Designing a minibinder for the small subunit of 3-isopropylmalate dehydratase

The binder covers a mostly helical surface on the small subunit of 3-isopropylmalate dehydratase, where a hydrophobic patch lies among charged side chains. All structures and binding outcomes here come from computation, and none has been checked by experiment.

Target sequence: MQKANIDGKVWRFGKDIDTDLIIAARYLSTSVPEELAKHVMEDADPQFVKKMSSGDIIVAGENFGCGSSREHAPIALKAAGVAAVIAPTFARIFYRNAFNMGLPIFELQESAEIAEGDEISVDMNNGTITNKTSSKVYKFIPIPQFMQELIDAGGLMNFAQNEIKGK

Starting binder, 75 residues: DEKMEKAATRFFKRIKKSSPEANREEFEEFYYMFKDVYEEMEEKYGSDDDEEDKELLELLRKLLKLLRKELKKMQ

A model of the two together, with the target as the first chain:
């Protein structure tokens, strides 16, 4: 079955957005996604949670998710309704945690060309990102099929449960 | 048990099928992805009597053994 595109408004952030900027350590006493979502990106932009809409996309500079490894970061992003993160590079541990939690992420070297407020569409089937605002189209290397299956299942835990049930 | 052994084998075969040219680096990445999840779940739910939690932990543990065995073959 063909996966629907990810369409959303862009929220722009800079390089080296670390896990403390994504979800501050003061909130890590809980792992409840709904509570974490209330504070996602709070120290980078205190208005983000209030102004974003579910389905919106983060576009950032290099090294997104650097710093301490914490699964709470992709949990908070996904629970807040962030549909995807696009950056030139991601810290390796954040990359793994995002797929384990079912948060789509995409590496795009041209991410600096995408501006705050742009409307973009990500086609995971064809490996393209269309900026509807600028009319530019970018290609990225398609995610390996197994990683796509993890995203489709909503994360590794859901995927594993489906395997137990024989799906 | 045999149920989880079969489920882990199916899971492992899907990983191999999805990466038919998988090199050691790609299999190692899968191993760490699943190891991270297993350790987190064991910490949070290891003493839990919930049958679904027990089945997931058993599946992940068996899958990690299969992945580690495959990684040793690739050395």
């Amino acid at each position: 079955m063909q996966k629907a595109n990810i369409d959303g408004k862009v929220w722009r952030f800079g390089k080296d957005i670390d896990t403390d900027l994504i979800i501050a350590a003061r909130y890590l006493s809980t792992s409840v996604p709904e509570e974490l979502a209330k504070h996602v990106m709070e120290d980078a932009d205190p208005q983000f949670v209030k102004k974003m809409s579910s389905g919106d996309i983060i576009v950032a500079g290099e090294n997104f998710g650097c710093g301490s490894s914490r699964e709470h970061a992709p949990i908070a992003l996904k629970a807040a309704g962030v549909a995807a993160v696009i950056a030139p590079t991601f810290a390796r541990i954040f990359y793994r945690n995002a797929f384990n939690m079912g948060l789509p992420i995409f590496e795009l070297q041209e991410s600096a060309e995408i501006a705050e407020g742009d409307e973009i569409s990500v086609d995971m089937n064809n490996g393209t990102i269309t900026n509807k605002t600028s009319s530019k189209v970018y290609k990225f290397i398609p995610i390996p099929q197994f990683m796509q299956e993890l995203i489709d299942a909503g994360g590794l835990m859901n995927f594993a449960q489906n395997e137990i049930k024989g799906k | 048990d045999e149920k989880m052994e079969k489920a882990a084998t199916r899971f492992f075969k899907r990983i191999k099928k999805s990466s038919p040219e998988a090199n050691r680096e790609e299999f190692e990445e899968f191993y760490y992805m699943f190891k991270d999840v297993y350790e987190e779940m064991e910490e949070k739910y290891g003493s839990d009597d919930d049958e679904e939690d027990k089945e997931l932990l058993e599946l992940l543990r068996k899958l990690l053994k299969l992945l580690r065995k495959e990684l040793k073959k690739m050395q």

The binder's first helix lies along target Phe146, Phe159 and Glu163. Its second runs past target Arg92, Arg96 and Leu156, and its third rests on target Ala160 and Ile164. Every substitution is in the binder, and each design is built on and compared with the best design so far.

Problem: What does p.Ala7Lys + p.Tyr32Asn do to the starting binder?

Solution: Predicted affinity decreases. Ala7, in the first helix, originally grazes target Glu163 and Ile164, while Tyr32, in the second, packs against target Arg96. The variant cannot be placed reliably on the target, so its contacts are unknown and neither substitution can be singled out. The starting binder stays.

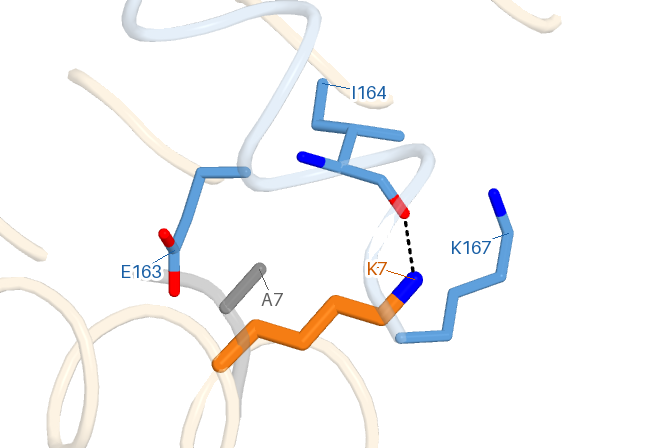
Binder p.Ala7Lys beside target Glu163, Ile164 and Lys167, with the old side chain gray, the new one orange and target residues blue. The close-ups each come from a single predicted structure, whose polar contacts are dashed; the description keeps to bonds found in a majority of the models.

Problem: How does p.Phe11Tyr + p.Tyr32Glu fare?

Solution: This is a predicted loss, and the pair is dropped. Phe11, in the first helix, sits against target Phe146, Phe159, Ala160 and Glu163. A hydroxyl may be awkward in that largely nonpolar setting, or glutamate may replace Tyr32 poorly against target Arg96. With no dependable model of the complex, both remain guesses.

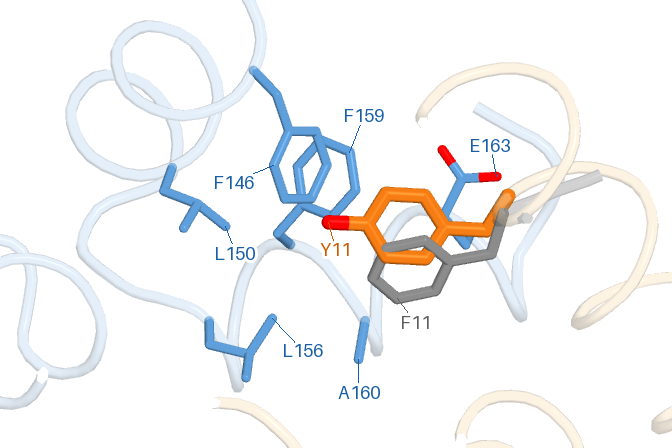
Binder p.Phe11Tyr, laid onto the earlier design's pose, with target Phe146, Leu150, Leu156, Phe159, Ala160 and Glu163.

Problem: What follows from p.Glu29Asp, in the second helix?

Solution: Predicted affinity increases. Glu29 forms a salt bridge with target Arg92 and packs against target Arg96. Aspartate keeps these contacts and also pairs its charge with Arg96, so the shorter side chain probably suits the space between the arginines. Elsewhere, binder Glu25 gains a salt bridge to target Arg92, while binder Lys44 loses one to target Glu71. Asp29 is carried forward.

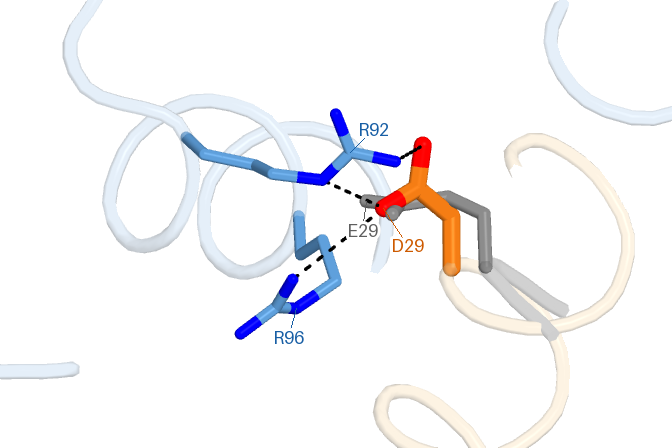
Binder p.Glu29Asp with target Arg92 and Arg96.

Problem: What is the effect of p.Glu26Leu + p.Phe30Tyr, both in the second helix?

Solution: The result is a large predicted gain. Glu26 has no lasting contact with the target, whereas leucine packs against Pro144 in a target loop. Tyr30 rests on target Phe146 and Met147, just as phenylalanine does. The added hydrophobic contact is a plausible cause, though the pair is never separated. Both substitutions are kept, even with binder Glu25 letting go of target Arg92.

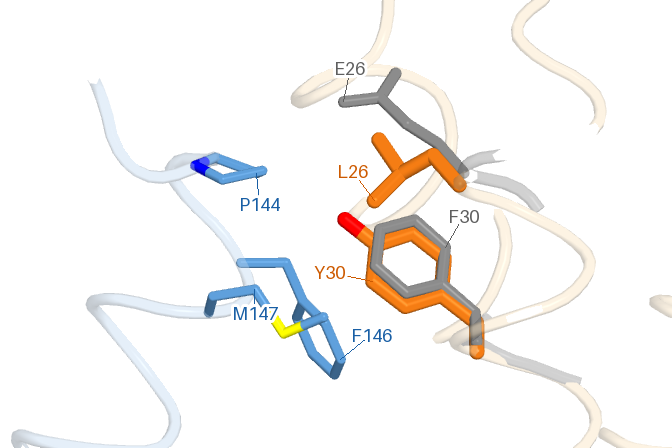
Binder p.Phe30Tyr and p.Glu26Leu with target Pro144, Phe146 and Met147.

Problem: How does the binder respond to p.Arg10Glu + p.Phe34Trp?

Solution: Predicted affinity decreases sharply. Arg10, in the first helix, makes a salt bridge to target Glu163 and a hydrogen bond to its backbone; glutamate makes neither. In the second helix, Trp34 keeps the packing of Phe34 against target Phe146 and Leu156 and reaches target Ala160, which binder Phe11 no longer touches. Either charge reversal or crowding could be responsible. Neither substitution is kept.

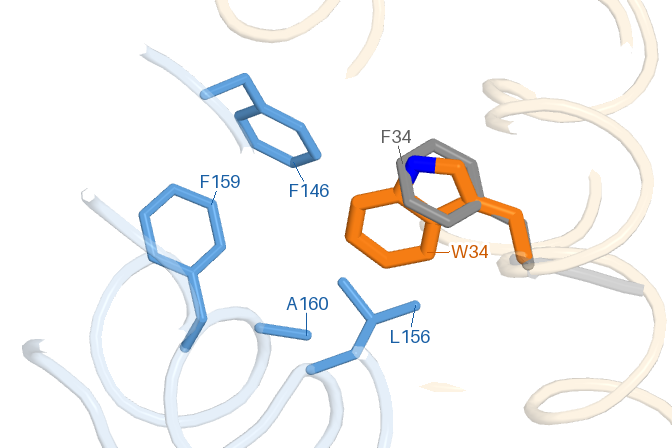
Binder p.Phe34Trp with target Phe146, Leu156, Phe159 and Ala160.

Problem: What does p.Phe34Trp do alone?

Solution: It brings a large predicted loss and is discarded. Tryptophan touches target Phe146 and Leu156, as phenylalanine does, and binder Glu25 even regains its salt bridge to target Arg92. The contacts do not explain the drop, although the larger ring may fit poorly.

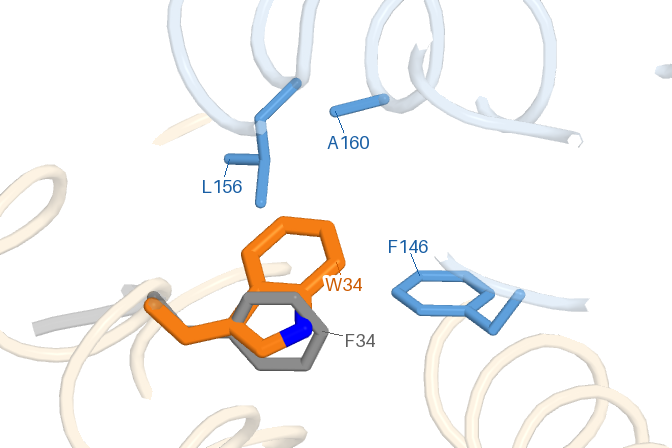
Binder p.Phe34Trp with target Phe146, Leu156 and Ala160.

Problem: Where does p.Ile15Leu + p.Tyr32Ile lead?

Solution: It leads to a predicted gain. Position 15, in the first helix, packs against target Phe146 before and after, and position 32 likewise stays against target Arg96. The aliphatic replacements may fit more closely, but the unchanged partners offer no explanation and the credit cannot be divided. Leu15 and Ile32 join the best design so far.

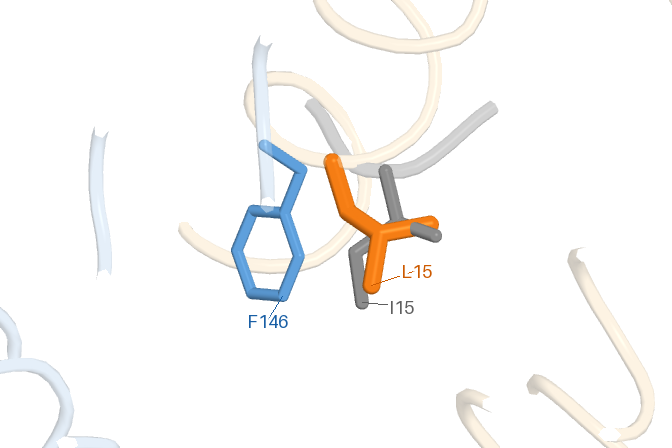
Binder p.Ile15Leu with target Phe146.

Problem: What happens with p.Thr9Lys + p.Phe34Trp?

Solution: Predicted affinity decreases greatly, and the pair is set aside. Position 9, in the first helix, holds no stable target contact as either residue. Trp34 adds a hydrogen bond to target Asn100 while staying against target Phe146 and Leu156, and binder Asp29 loses its packing on target Arg96. Given its earlier result alone, tryptophan is the likelier cause.

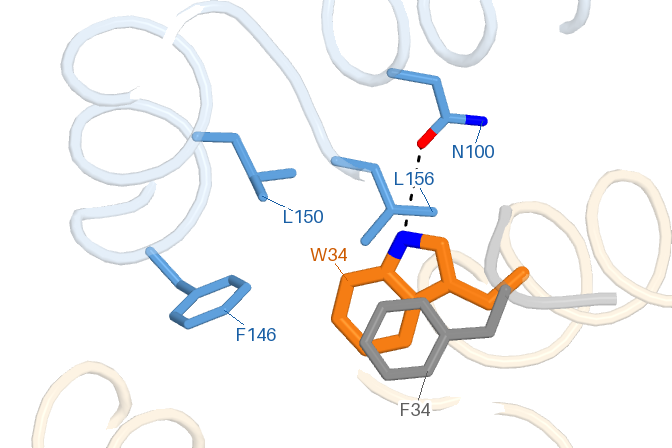
Binder p.Phe34Trp with target Asn100, Phe146, Leu150 and Leu156.

Problem: What comes of p.Phe11Leu?

Solution: A predicted loss follows, so Phe11 stays. Of the ring's target partners, Phe146, Phe159, Ala160 and Glu163, leucine retains only Phe159. Binder Arg10 also loses its hold on target Glu163, and binder Ser18 its packing on target Phe146. Hydrophobicity alone seems insufficient here without the breadth of the ring.

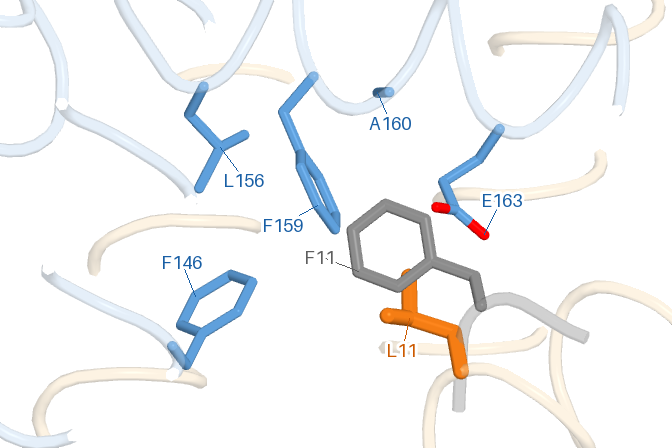
Binder p.Phe11Leu with target Phe146, Leu156, Phe159, Ala160 and Glu163.

Problem: How does p.Phe34Trp fare alone, now that Leu15 and Ile32 are present?

Solution: The predicted loss is again large, and Phe34 stays. Tryptophan keeps the packing on target Phe146 and Leu156 and hydrogen-bonds to target Asn100, while binder Ala7 picks up target Ile164 and binder Phe11 picks up target Leu156. These extra contacts leave the loss unexplained, a reminder that more touching need not mean a better fit.

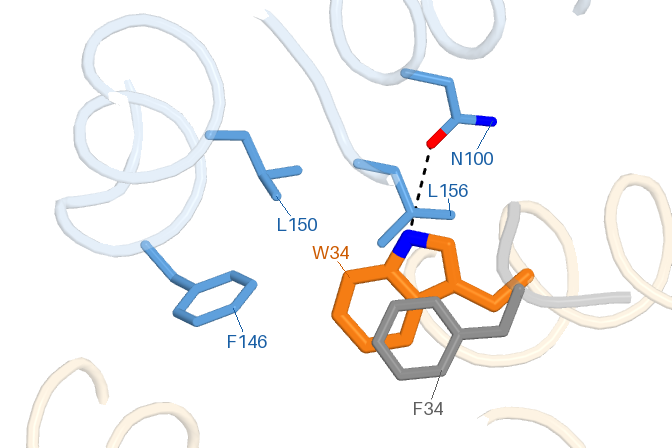
Binder p.Phe34Trp with target Asn100, Phe146, Leu150 and Leu156.

Problem: What is the outcome of p.Ile32Tyr + p.Phe34Trp?

Solution: Predicted affinity decreases steeply. Tyr32 packs against target Arg96, as isoleucine does. Trp34 extends to target Ala160, which binder Phe11 loses, and binder Arg10 releases target Glu163. Tryptophan alone is enough for a large predicted loss, so this says little about position 32. Neither change is retained.

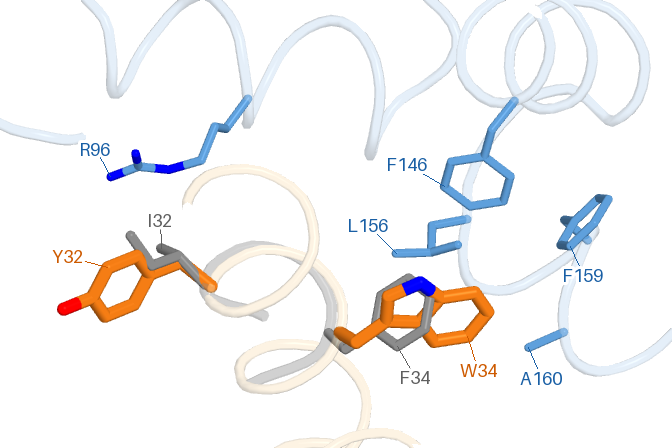
Binder p.Phe34Trp and p.Ile32Tyr with target Arg96, Phe146, Leu156, Phe159 and Ala160.

Problem: What does p.Ser18Glu + p.Glu25Gln do?

Solution: The design shows a large predicted loss and is dropped. Ser18, in the first helix, packs against target Gln145 and Phe146 and hydrogen-bonds to target Glu149. Glutamate bonds to the Phe146 backbone instead and brings its negative charge near Glu149. Binder Arg10 and Phe11 lose target Glu163 and Ala160, respectively. Position 25 goes from no lasting contact to merely brushing target Arg92, so position 18 seems the likelier cause.

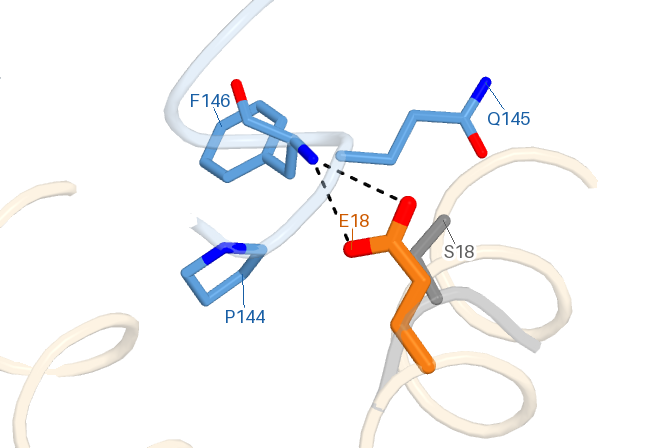
Binder p.Ser18Glu with target Pro144, Gln145 and Phe146, the old binder laid onto the new pose.

Problem: How does p.Phe11Lys + p.Glu55Val compare?

Solution: Predicted affinity decreases markedly. Lys11 forms salt bridges with target Glu149 and Glu163 but gives up the packing on target Phe146 and Ala160, and binder Arg14 loses its own bridge to Glu163. Position 55, in the third helix, touches target Ile164 either way. The new charge pairs probably cannot replace the ring, though valine's share is unknown. Both are discarded.

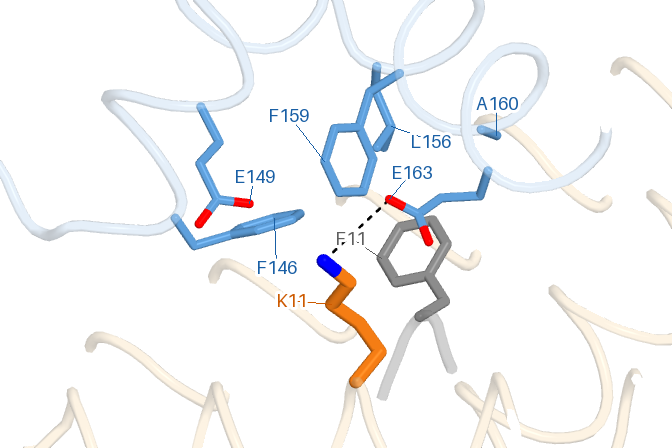
Binder p.Phe11Lys with target Phe146, Glu149, Leu156, Phe159, Ala160 and Glu163.

Problem: What results from p.Ser18Asp + p.Glu70Gln?

Solution: A large predicted loss results, and neither is kept. Asp18 reaches target Pro144 and hydrogen-bonds to the backbone of target Gln145 and Phe146, but lacks serine's bond to target Glu149. Binder Arg10 and Phe11 again lose target Glu163 and Ala160. Position 70, in the third helix, has no regular target partner before or after, which points toward the aspartate.

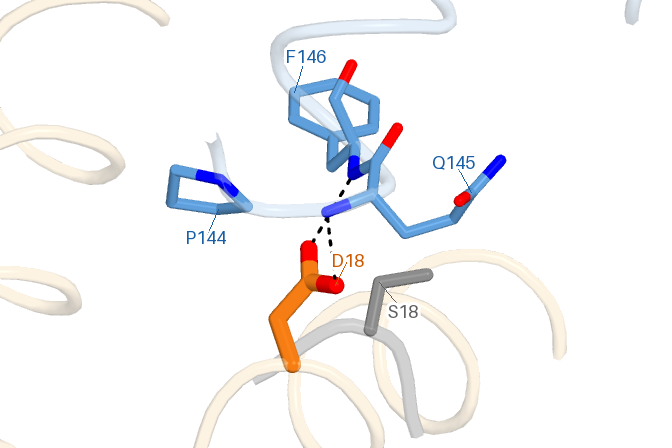
Binder p.Ser18Asp with target Pro144, Gln145 and Phe146, the old binder laid onto the new pose.

Problem: What does p.Ser18Glu do by itself?

Solution: Predicted affinity decreases strongly, so Ser18 stays. Glutamate still touches target Gln145, but loses target Phe146 and trades the hydrogen bond to target Glu149 for a nearby like charge. The same Arg10 and Phe11 contacts vanish from the binder. Both acids tried here forfeit serine's bond and may shift the first helix.

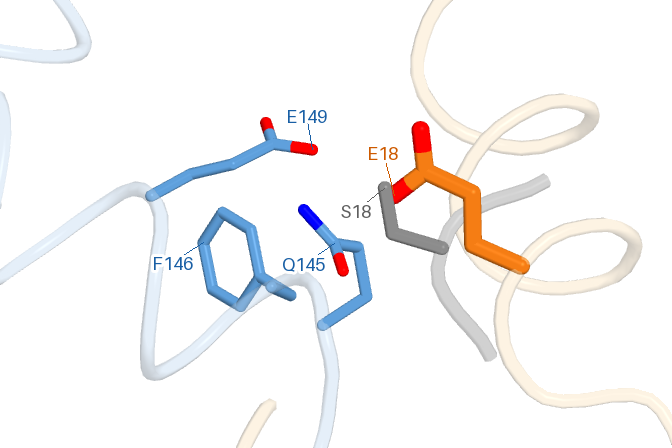
Binder p.Ser18Glu with target Gln145, Phe146 and Glu149.

The best design overall carries p.Ile15Leu + p.Glu26Leu + p.Glu29Asp + p.Phe30Tyr + p.Tyr32Ile. It shows a large predicted gain over the start, and its interface is modelled with confidence.

Final binder: DEKMEKAATRFFKRLKKSSPEANRELFEDYYIMFKDVYEEMEEKYGSDDDEEDKELLELLRKLLKLLRKELKKMQ

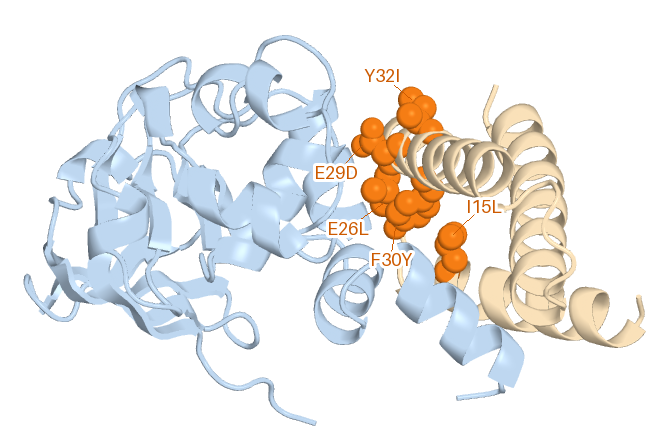
The final complex, with the target pale blue, the binder pale orange and side chains that differ from the start as orange spheres.

The predictions favor a binder that surrounds target Phe146 with Phe11, Leu15, Tyr30 and Phe34, and extends hydrophobic cover to target Pro144 with Leu26. Binder Met33, Val37, Met41, Leu56 and Leu59 add further packing, though they are never varied. At the edges, the models favor Asp29 between target Arg92 and Arg96, with Ile32 alongside, Arg10 and Arg14 facing target Glu163, and a small, neutral Ser18 bonding to target Glu149. The preferences at 15, 26, 30 and 32 rest on paired substitutions. The predictions argue against tryptophan at 34, acids at 18 and giving up phenylalanine at 11, even where the replacement offers new polar contacts.